Designing a minibinder against a DUF985 protein

How can a small helical protein fit a surface that mixes oily side chains, exposed backbone and charges of both signs? Covering nonpolar groups is generally favourable, but polar groups stripped of water need new partners. This site on a DUF985 domain-containing protein from Suessiales poses that problem to a 66-residue minibinder.

Target sequence: MEGLLCCAGKWPSRSSDVEKEAQELVRSLQLEPLLPEGGFFRRTHYSDMRTQAPWGESRASNAILYLMLCDDVSKIHRLKMDETWHFYHGSPIVIVEFDASVVGQVRRTRLGPVVEGLCPQYTVGAGTWFGAYPEGGLSLVGCTCGPAFEFEHFELGRRAFLLDAFPDAVDDITRLCAGEEGC

Starting binder: MESFEEMLEALLKKVKNADDEQQFRVLFLFYDEAAPQAEDDEELDEFMDEVQEMMKEIAKEKKEQQ

In silico complex, binder last:
């Protein structure tokens, strides 16, 4: 199996068109590897404008480009602010939200091309645990936050907590929670 | 295998001069290394709670120095 960029993801050995497209997108969009979990990204905007948020003064907004390959995931996390996902190209992405305020509720939203009847844009609300994964070979999205997120606004999901709170979502949590247990 | 204390010491070295992007990379790397060391999911959650709190404090201190 070739495809050094996605060897854990079982890139089809002869899907050279997908691999070539991913390499072209990385080059043309100047994306950088998101190590260690995989995928590629680049921050395209980090506002010099300042605003006041409940946690203090913050930059007004940020934006990234995010390319996810076959087995890349956005691990379950939550942010202190809203994050909007914008679908640009490729396979649909499934956004999985874990709403602790509604006992055990998990919501799945397919983000994808509007011409295929899918939502091309979706906002995950502040404080919501969520993760995401592509349905196919590659997906290119944008992610924007307002106010801008910083490292201290990010909280990585915890496996025991999530399994206890969402007992019917073991498969989603196993796939999307940080760690090696999902293999 | 490294103990949690050894992994934590190595993490502190990596984040000493890290910007926010590098801190995300360190956090995710730490999680992947800690998961097989934890006896169960609750112990892993405790490790990650401690690490995330410490990394947020370090990030805050760096911004106060700038």
């Amino acid at each position: 199996m070739e495809g050094l960029l996605c060897c854990a993801g079982k890139w089809p050995s002869r899907s050279s068109d997908v691999e070539k497209e991913a390499q072209e997108l990385v080059r043309s969009l100047q994306l950088e590897p998101l190590l260690p979990e995989g995928g590629f990204f680049r921050r395209t905007h980090y506002s010099d404008m300042r605003t006041q948020a409940p946690w203090g003064e913050s930059r007004a907004s940020n934006a990234i480009l995010y390319l996810m390959l076959c087995d890349d995931v956005s691990k379950i996390h939550r942010l202190k602010m809203d994050e909007t996902w914008h679908f640009y190209h490729g396979s649909p992405i499934v956004i999985v939200e874990f709403d602790a305020s509604v006992v055990g509720q998990v919501r799945r939203t397919r983000l994808g091309p509007v011409v295929e009847g899918l939502c091309p844009q979706y906002t995950v609300g502040a404080g919501t645990w969520f993760g995401a994964y592509p349905e196919g070979g590659l997906s290119l999205v944008g992610c924007t936050c307002g106010p801008a997120f910083e490292f201290e606004h990010f909280e990585l999901g915890r496996r025991a907590f999530l399994l206890d709170a969402f007992p019917d979502a073991v498969d989603d949590i196993t796939r999307l929670c940080a760690g090696e247990e999902g293999c | 295998m490294e103990s949690f204390e050894e992994m934590l010491e190595a993490l502190l070295k990596k984040v000493k001069n890290a910007d926010d992007e590098q801190q995300f990379r360190v956090l995710f790397l730490f999680y992947d290394e800690a998961a097989p060391q934890a006896e169960d999911d609750e112990e892993l959650d405790e490790f990650m709670d401690e690490v995330q709190e410490m990394m947020k404090e370090i990030a805050k201190e760096k911004k106060e120095q700038q």

Nothing here is measured: the structures and all effects on binding are a model's predictions. Each trial mutates the parent, meaning the best design so far.

1. The binder's Asp45, in helix 3, touches the target's Arg158 and Ala160 and hydrogen-bonds to the backbone of Arg159, Ala160 and Phe161. If we mutate Asp45 to Glu, does predicted binding go down? Yes, it drops sharply, and the parent stays. The variant has no reliably modelled position on the target. Since the charge is unchanged, the likely problem is length: an extra methylene may push the carboxylate past the backbone groups that hold it.

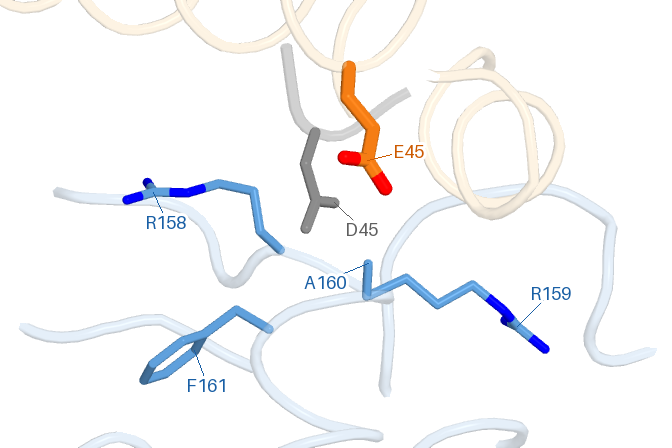
Asp45 to Glu, overlaid on the parent's pose, with the old side chain gray, the new one orange and target residues Arg158 through Phe161 blue. Only one of the repeated predictions is pictured each time, with dashes for its possible hydrogen bonds; the text follows the consensus of the predictions, so the two can differ.

2. Lys56, also in the binder's helix 3, rests against the target's Glu152. Is Lys56 to Glu neutral for binding? No, it is predicted to be detrimental and is dropped. Glu56 only grazes the target's Phe151, Glu152 and Phe154, while the binder's Asp20 and Gln52 lose their hydrogen bonds to target backbone. Repulsion from Glu152 may shift the binder.

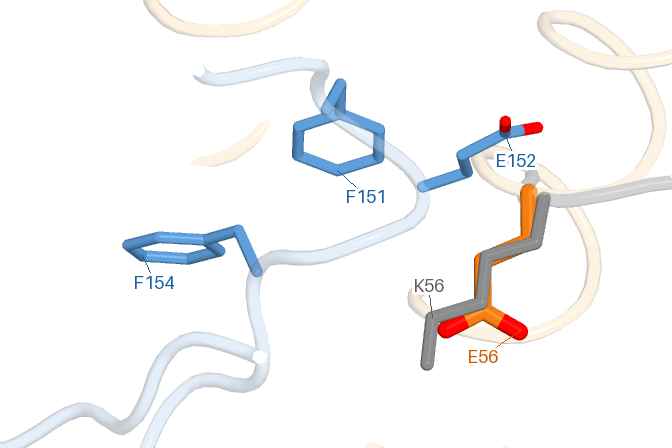
Lys56 to Glu, with the target's Phe151, Glu152 and Phe154.

3. The binder's Glu21, in helix 2, lies against the target's Phe41 and near the like charge of its Glu32. Would you agree that Glu21 to Asp makes a better binder? The prediction disagrees: it is about equal, so the parent stays. Asp21 is no longer close to Glu32 but hardly reaches Phe41, so reduced repulsion may offset lost packing.

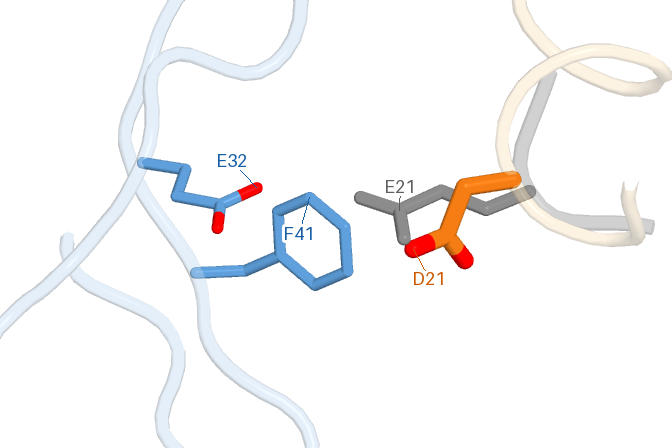
Glu21 to Asp, with the target's Glu32 and Phe41.

4. In the binder's helix 2, Glu21 touches the target's Phe41, Leu29 touches its Pro36, and Phe28 sits among its Pro36, Glu37, Lys75, Phe154 and Leu156. What is the consequence of combining Glu21 to Asp, Phe28 to Glu and Leu29 to Glu? Greatly reduced predicted binding, and none is kept. No dependable pose emerges. Putting a charge in place of the well-surrounded Phe28 ring is a plausible cause, though this trial does not isolate it.

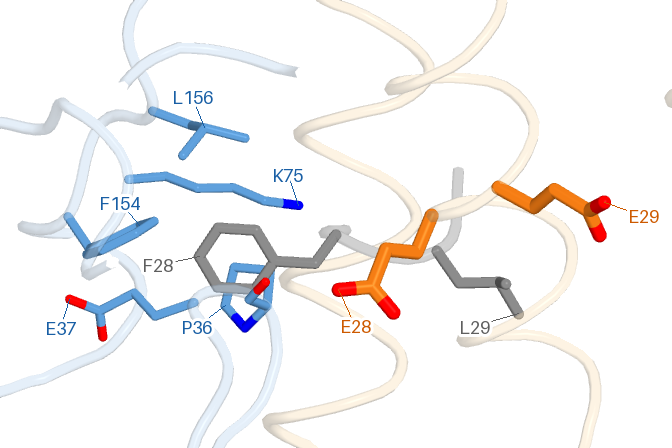
Phe28 to Glu and Leu29 to Glu, with the target's Pro36, Glu37, Lys75, Phe154 and Leu156.

5. The parent's Phe28 and Leu29 have those same contacts, and its Lys56 meets the target's Glu152. Would it bind better or worse after Phe28 to Glu, Leu29 to Glu and Lys56 to His? Far worse, by prediction, and the parent stands. Again the model cannot place the binder with confidence. The glutamate pair shared with trial 4 is the likely culprit, although His56 could contribute.

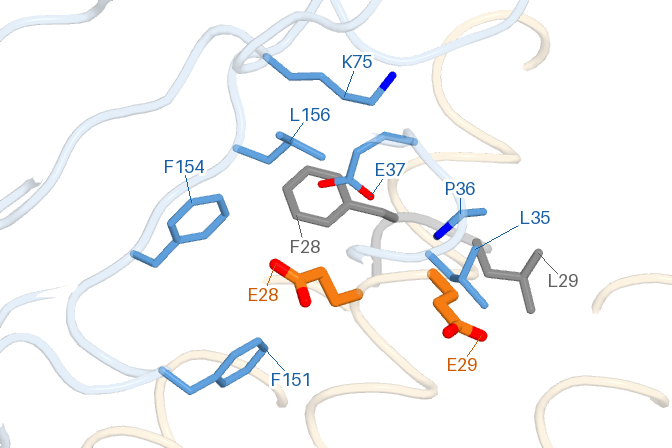
Phe28 to Glu and Leu29 to Glu, overlaid on the parent's pose, with target residues including Pro36, Lys75, Phe154 and Leu156.

6. The binder's Phe24, in helix 2, nestles against the target's Phe149, Phe151 and Phe154. Is Phe24 to Val a help, a hindrance or neither? A predicted help, and this variant becomes the parent. Val24 reaches the same rings. The binder's Asp19 now meets the target's Arg43, and binder Asp20 meets target Phe149 and Glu150, while binder Phe28 leaves target Pro36 and Glu37. A smaller hydrophobic side chain may let the helix settle more comfortably against the aromatic cluster.

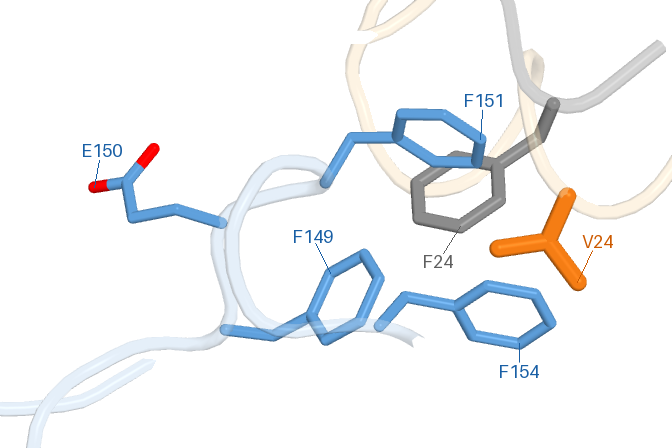
Phe24 to Val, with the target's Phe149, Glu150, Phe151 and Phe154.

7. The binder's Phe28 now contacts the target's Ser74, Lys75, Phe154 and Leu156. If we mutate Phe28 to Leu, does predicted binding go down? Yes, it drops, so Phe28 stays. Leucine keeps Lys75 and Leu156 but misses Ser74 and Phe154, and the binder's Tyr31 slips away from the target's Lys75 and Cys177. Hydrophobicity alone seems insufficient, as this space probably suits a broad, flat ring.

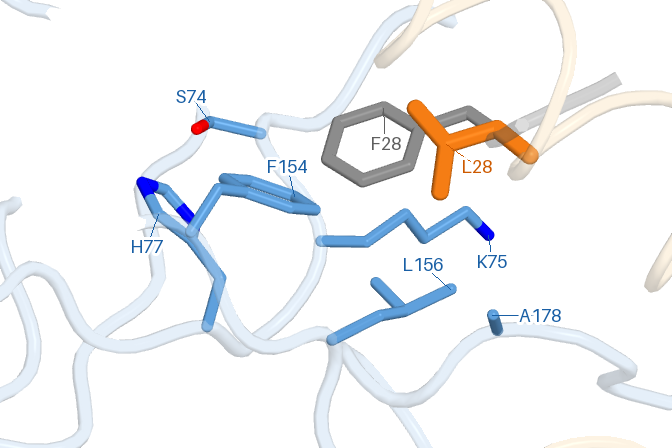
Phe28 to Leu, with target residues including Ser74, Lys75, Phe154 and Leu156.

8. In this parent, Asp45 touches the target's Arg158 and hydrogen-bonds to the backbone of Arg159 and Ala160. Is Asp45 to Ile a neutral change? No, it is predicted to be highly detrimental and is discarded. Ile45 still touches Arg158, but its hydrocarbon side chain cannot accept hydrogen bonds. Together with trial 1, this suggests that the site needs both aspartate's polar tip and its short reach.

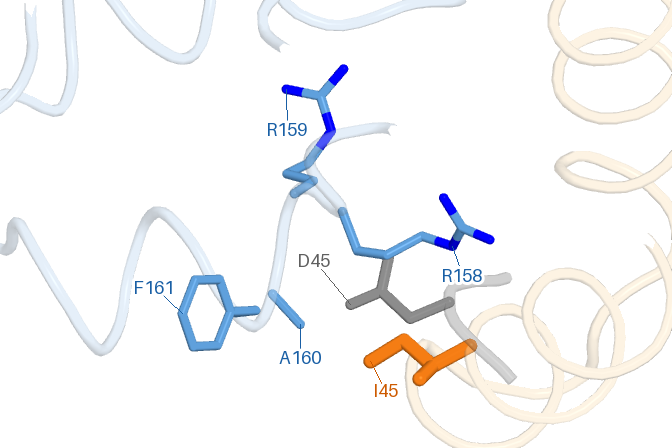
Asp45 to Ile, with the target's Arg158, Arg159, Ala160 and Phe161.

9. The binder's Lys60, in helix 3, leans on the target's Glu152. Would you agree that Lys60 to Arg makes a better binder? The prediction agrees, and Arg60 is carried forward. It keeps the contact and adds a salt bridge with Glu152, probably because its longer side chain and broad guanidinium group reach the carboxylate more easily. Elsewhere, the binder's Lys14 gains a salt bridge with the target's Glu37.

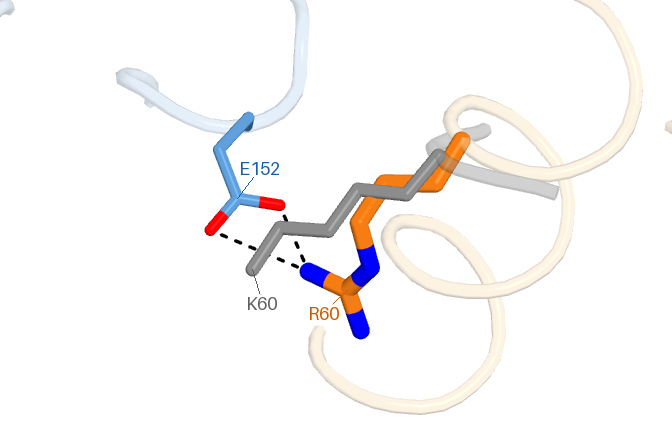
Lys60 to Arg, with the target's Glu152.

10. Further along helix 3, the binder's Lys63 forms a salt bridge with the target's Glu150. What does Lys63 to Ile do to binding? It reduces it in the model, so lysine stays. Ile63 finds no lasting partner, and the bridge from binder Lys14 to target Glu37 also disappears. This acidic part of the target seems to offer little to a nonpolar side chain.

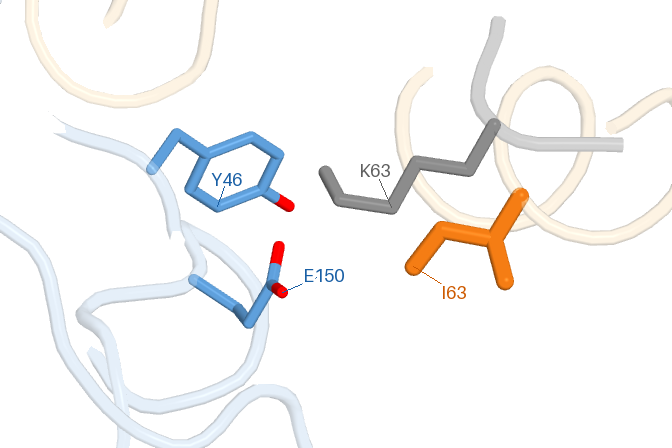
Lys63 to Ile, with the target's Tyr46 and Glu150.

11. The binder's Glu21 now forms a salt bridge with the target's Arg43, hydrogen-bonds to its Asn62 and touches its Ile64 and Phe149. Binder Asp32 and Arg60 pair with target Lys75 and Glu152, respectively. Would binding be better or worse after Glu21 to Arg, Asp32 to Asn and Arg60 to Thr? Much worse, the model predicts, and all are dropped. There is no trustworthy pose to inspect. Each mutation removes a charge pairing, and Arg21 may also repel Arg43, but their effects cannot be separated.

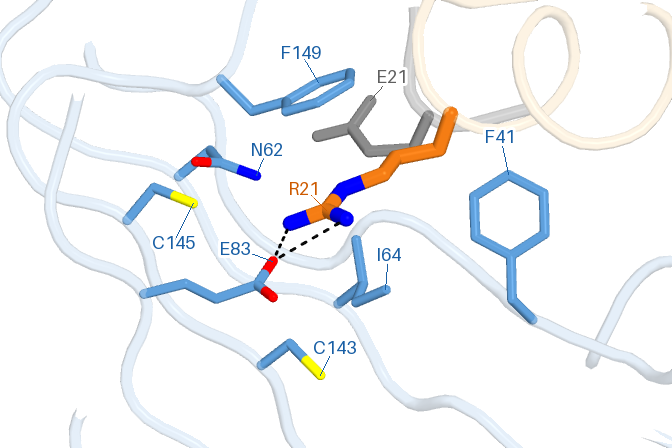
Glu21 to Arg, with target residues including Phe41, Asn62, Ile64 and Phe149.

12. The binder's Lys14, in helix 1, touches target Leu35 and pairs with Glu37. Binder Arg25 lies along target Gly38, Gly39 and Phe41 and pairs with Asp72, while binder Leu29 touches target Glu37 and Gly38. What is the verdict on Lys14 to Leu, Arg25 to Thr and Leu29 to Glu together: help, hindrance or neither? A predicted help, and all pass into the parent. Leu14 keeps Leu35 and Thr25 keeps Phe41, while Glu29 touches Leu35, Glu37 and Gly38 and hydrogen-bonds to the Gly38 backbone. A closer fit to this loop may outweigh the lost salt bridges, though no single mutation can take the credit. That Glu29 is tolerated here points toward Phe28 to Glu as the trouble in trials 4 and 5.

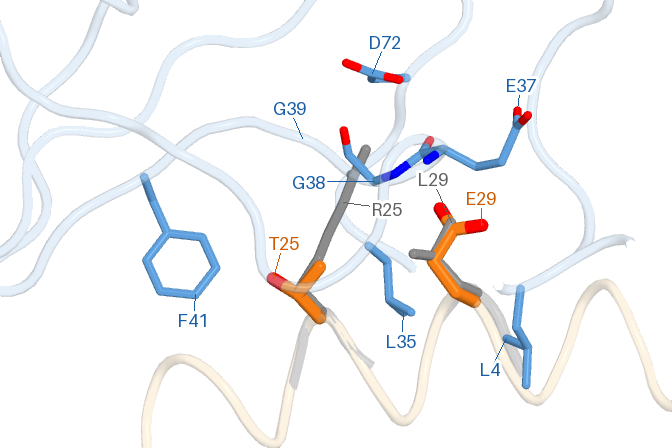
Arg25 to Thr and Leu29 to Glu, with target residues including Leu35, Glu37, Gly38, Phe41 and Asp72.

13. The binder's Glu2, in its opening loop, touches the target's Met1 and hydrogen-bonds to that residue's backbone. If we mutate the binder's Glu2 to Lys, does predicted binding go down? No, it holds about steady, and the parent is retained. Lys2 makes no persistent contact with the target. Chain ends are often mobile, so the lost interaction may be worth little.

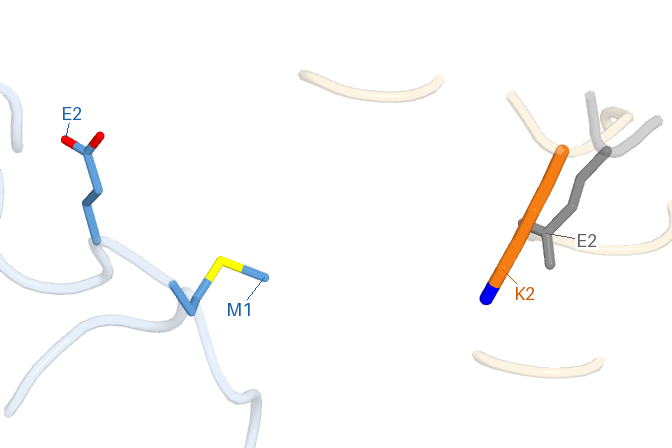
The binder's Glu2 to Lys, with the target's Met1 and Glu2.

14. The binder's Glu29 lies against the target's Leu35, Glu37 and Gly38, with a hydrogen bond to the Gly38 backbone. Is Glu29 to Tyr neutral for binding? No, it is computed to be detrimental, and Glu29 stays. Tyr29 meets the target's Pro36 and Glu37 but lacks that bond. Nearby contacts rearrange, with binder Leu14 trading target Leu35 for Pro36 and binder Thr25 trading target Phe41 for Leu34. The bulky ring probably changes how the loop sits against the binder.

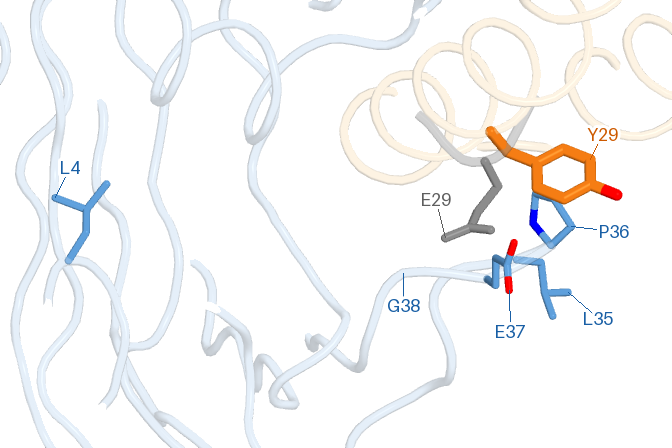
Glu29 to Tyr, with the target's Leu4 and Leu35 through Gly38.

15. The binder's Asp20 touches target Phe149 through Phe151 and hydrogen-bonds to the Phe151 backbone. Binder Gln52 bonds to the backbone of target Leu156, and binder Arg60 pairs with target Glu152. Would you agree that combining Asp20 to Ser, Gln52 to Tyr and Arg60 to Tyr makes a better binder? The prediction disagrees: it is far worse, and the parent stays. The model settles on no convincing complex, so contacts cannot identify the cause. Lost polar pairings and crowding by the tyrosines are both plausible.

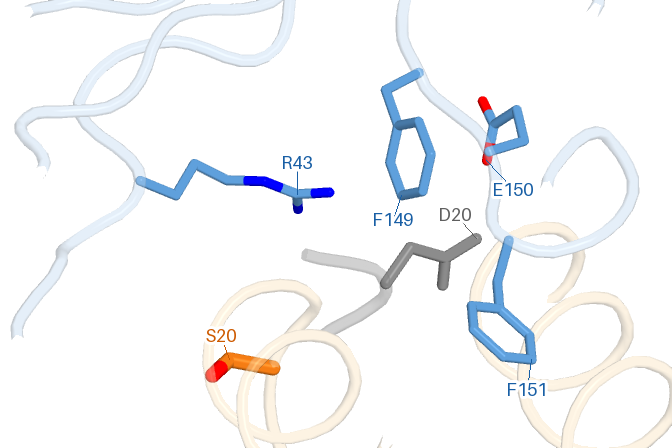
Asp20 to Ser, overlaid on the parent's pose, with the target's Arg43, Phe149, Glu150 and Phe151.

Which design comes out best? It is the one from trial 12, which is predicted to bind far better than the start and has a confidently modelled interface. It carries Lys14 to Leu, Phe24 to Val, Arg25 to Thr, Leu29 to Glu and Lys60 to Arg.

Final binder: MESFEEMLEALLKLVKNADDEQQVTVLFEFYDEAAPQAEDDEELDEFMDEVQEMMKEIAREKKEQQ

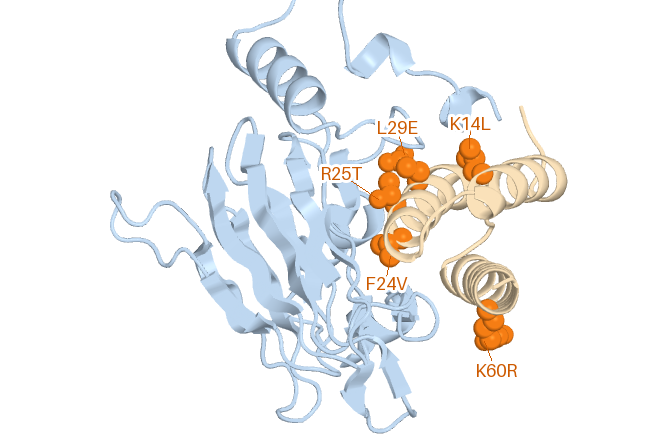
The whole final complex, with the target pale blue, the binder pale orange and the side chains that differ from the start as orange spheres.

What does this target want from a binder? The predictions favor a hydrophobic centre on helix 2, with side chains sized to fit. Compact Val24 faces the target's phenylalanine cluster, while Leu27 and aromatic Phe28 cover target Phe154 and Leu156. Along the target stretch from Leu35 to Phe41, they favor the binder's Leu14, Thr25 and Glu29 as a set.

Around that centre, they favor a short hydrogen-bond acceptor, Asp45, against the backbone of target Arg159 and Ala160, and positive side chains at binder positions 56, 60 and 63 facing target Glu150 and Glu152, with arginine preferred at 60. The polar contacts of the binder's Asp20, Glu21, Asp32 and Gln52 also look worth keeping, though that evidence comes from combined mutations.

On the binder, the predictions argue against a longer or nonpolar residue at 45, a smaller or acidic one at 28, bulky rings at 24 and 29, and giving up positive charge opposite the target's acidic loop.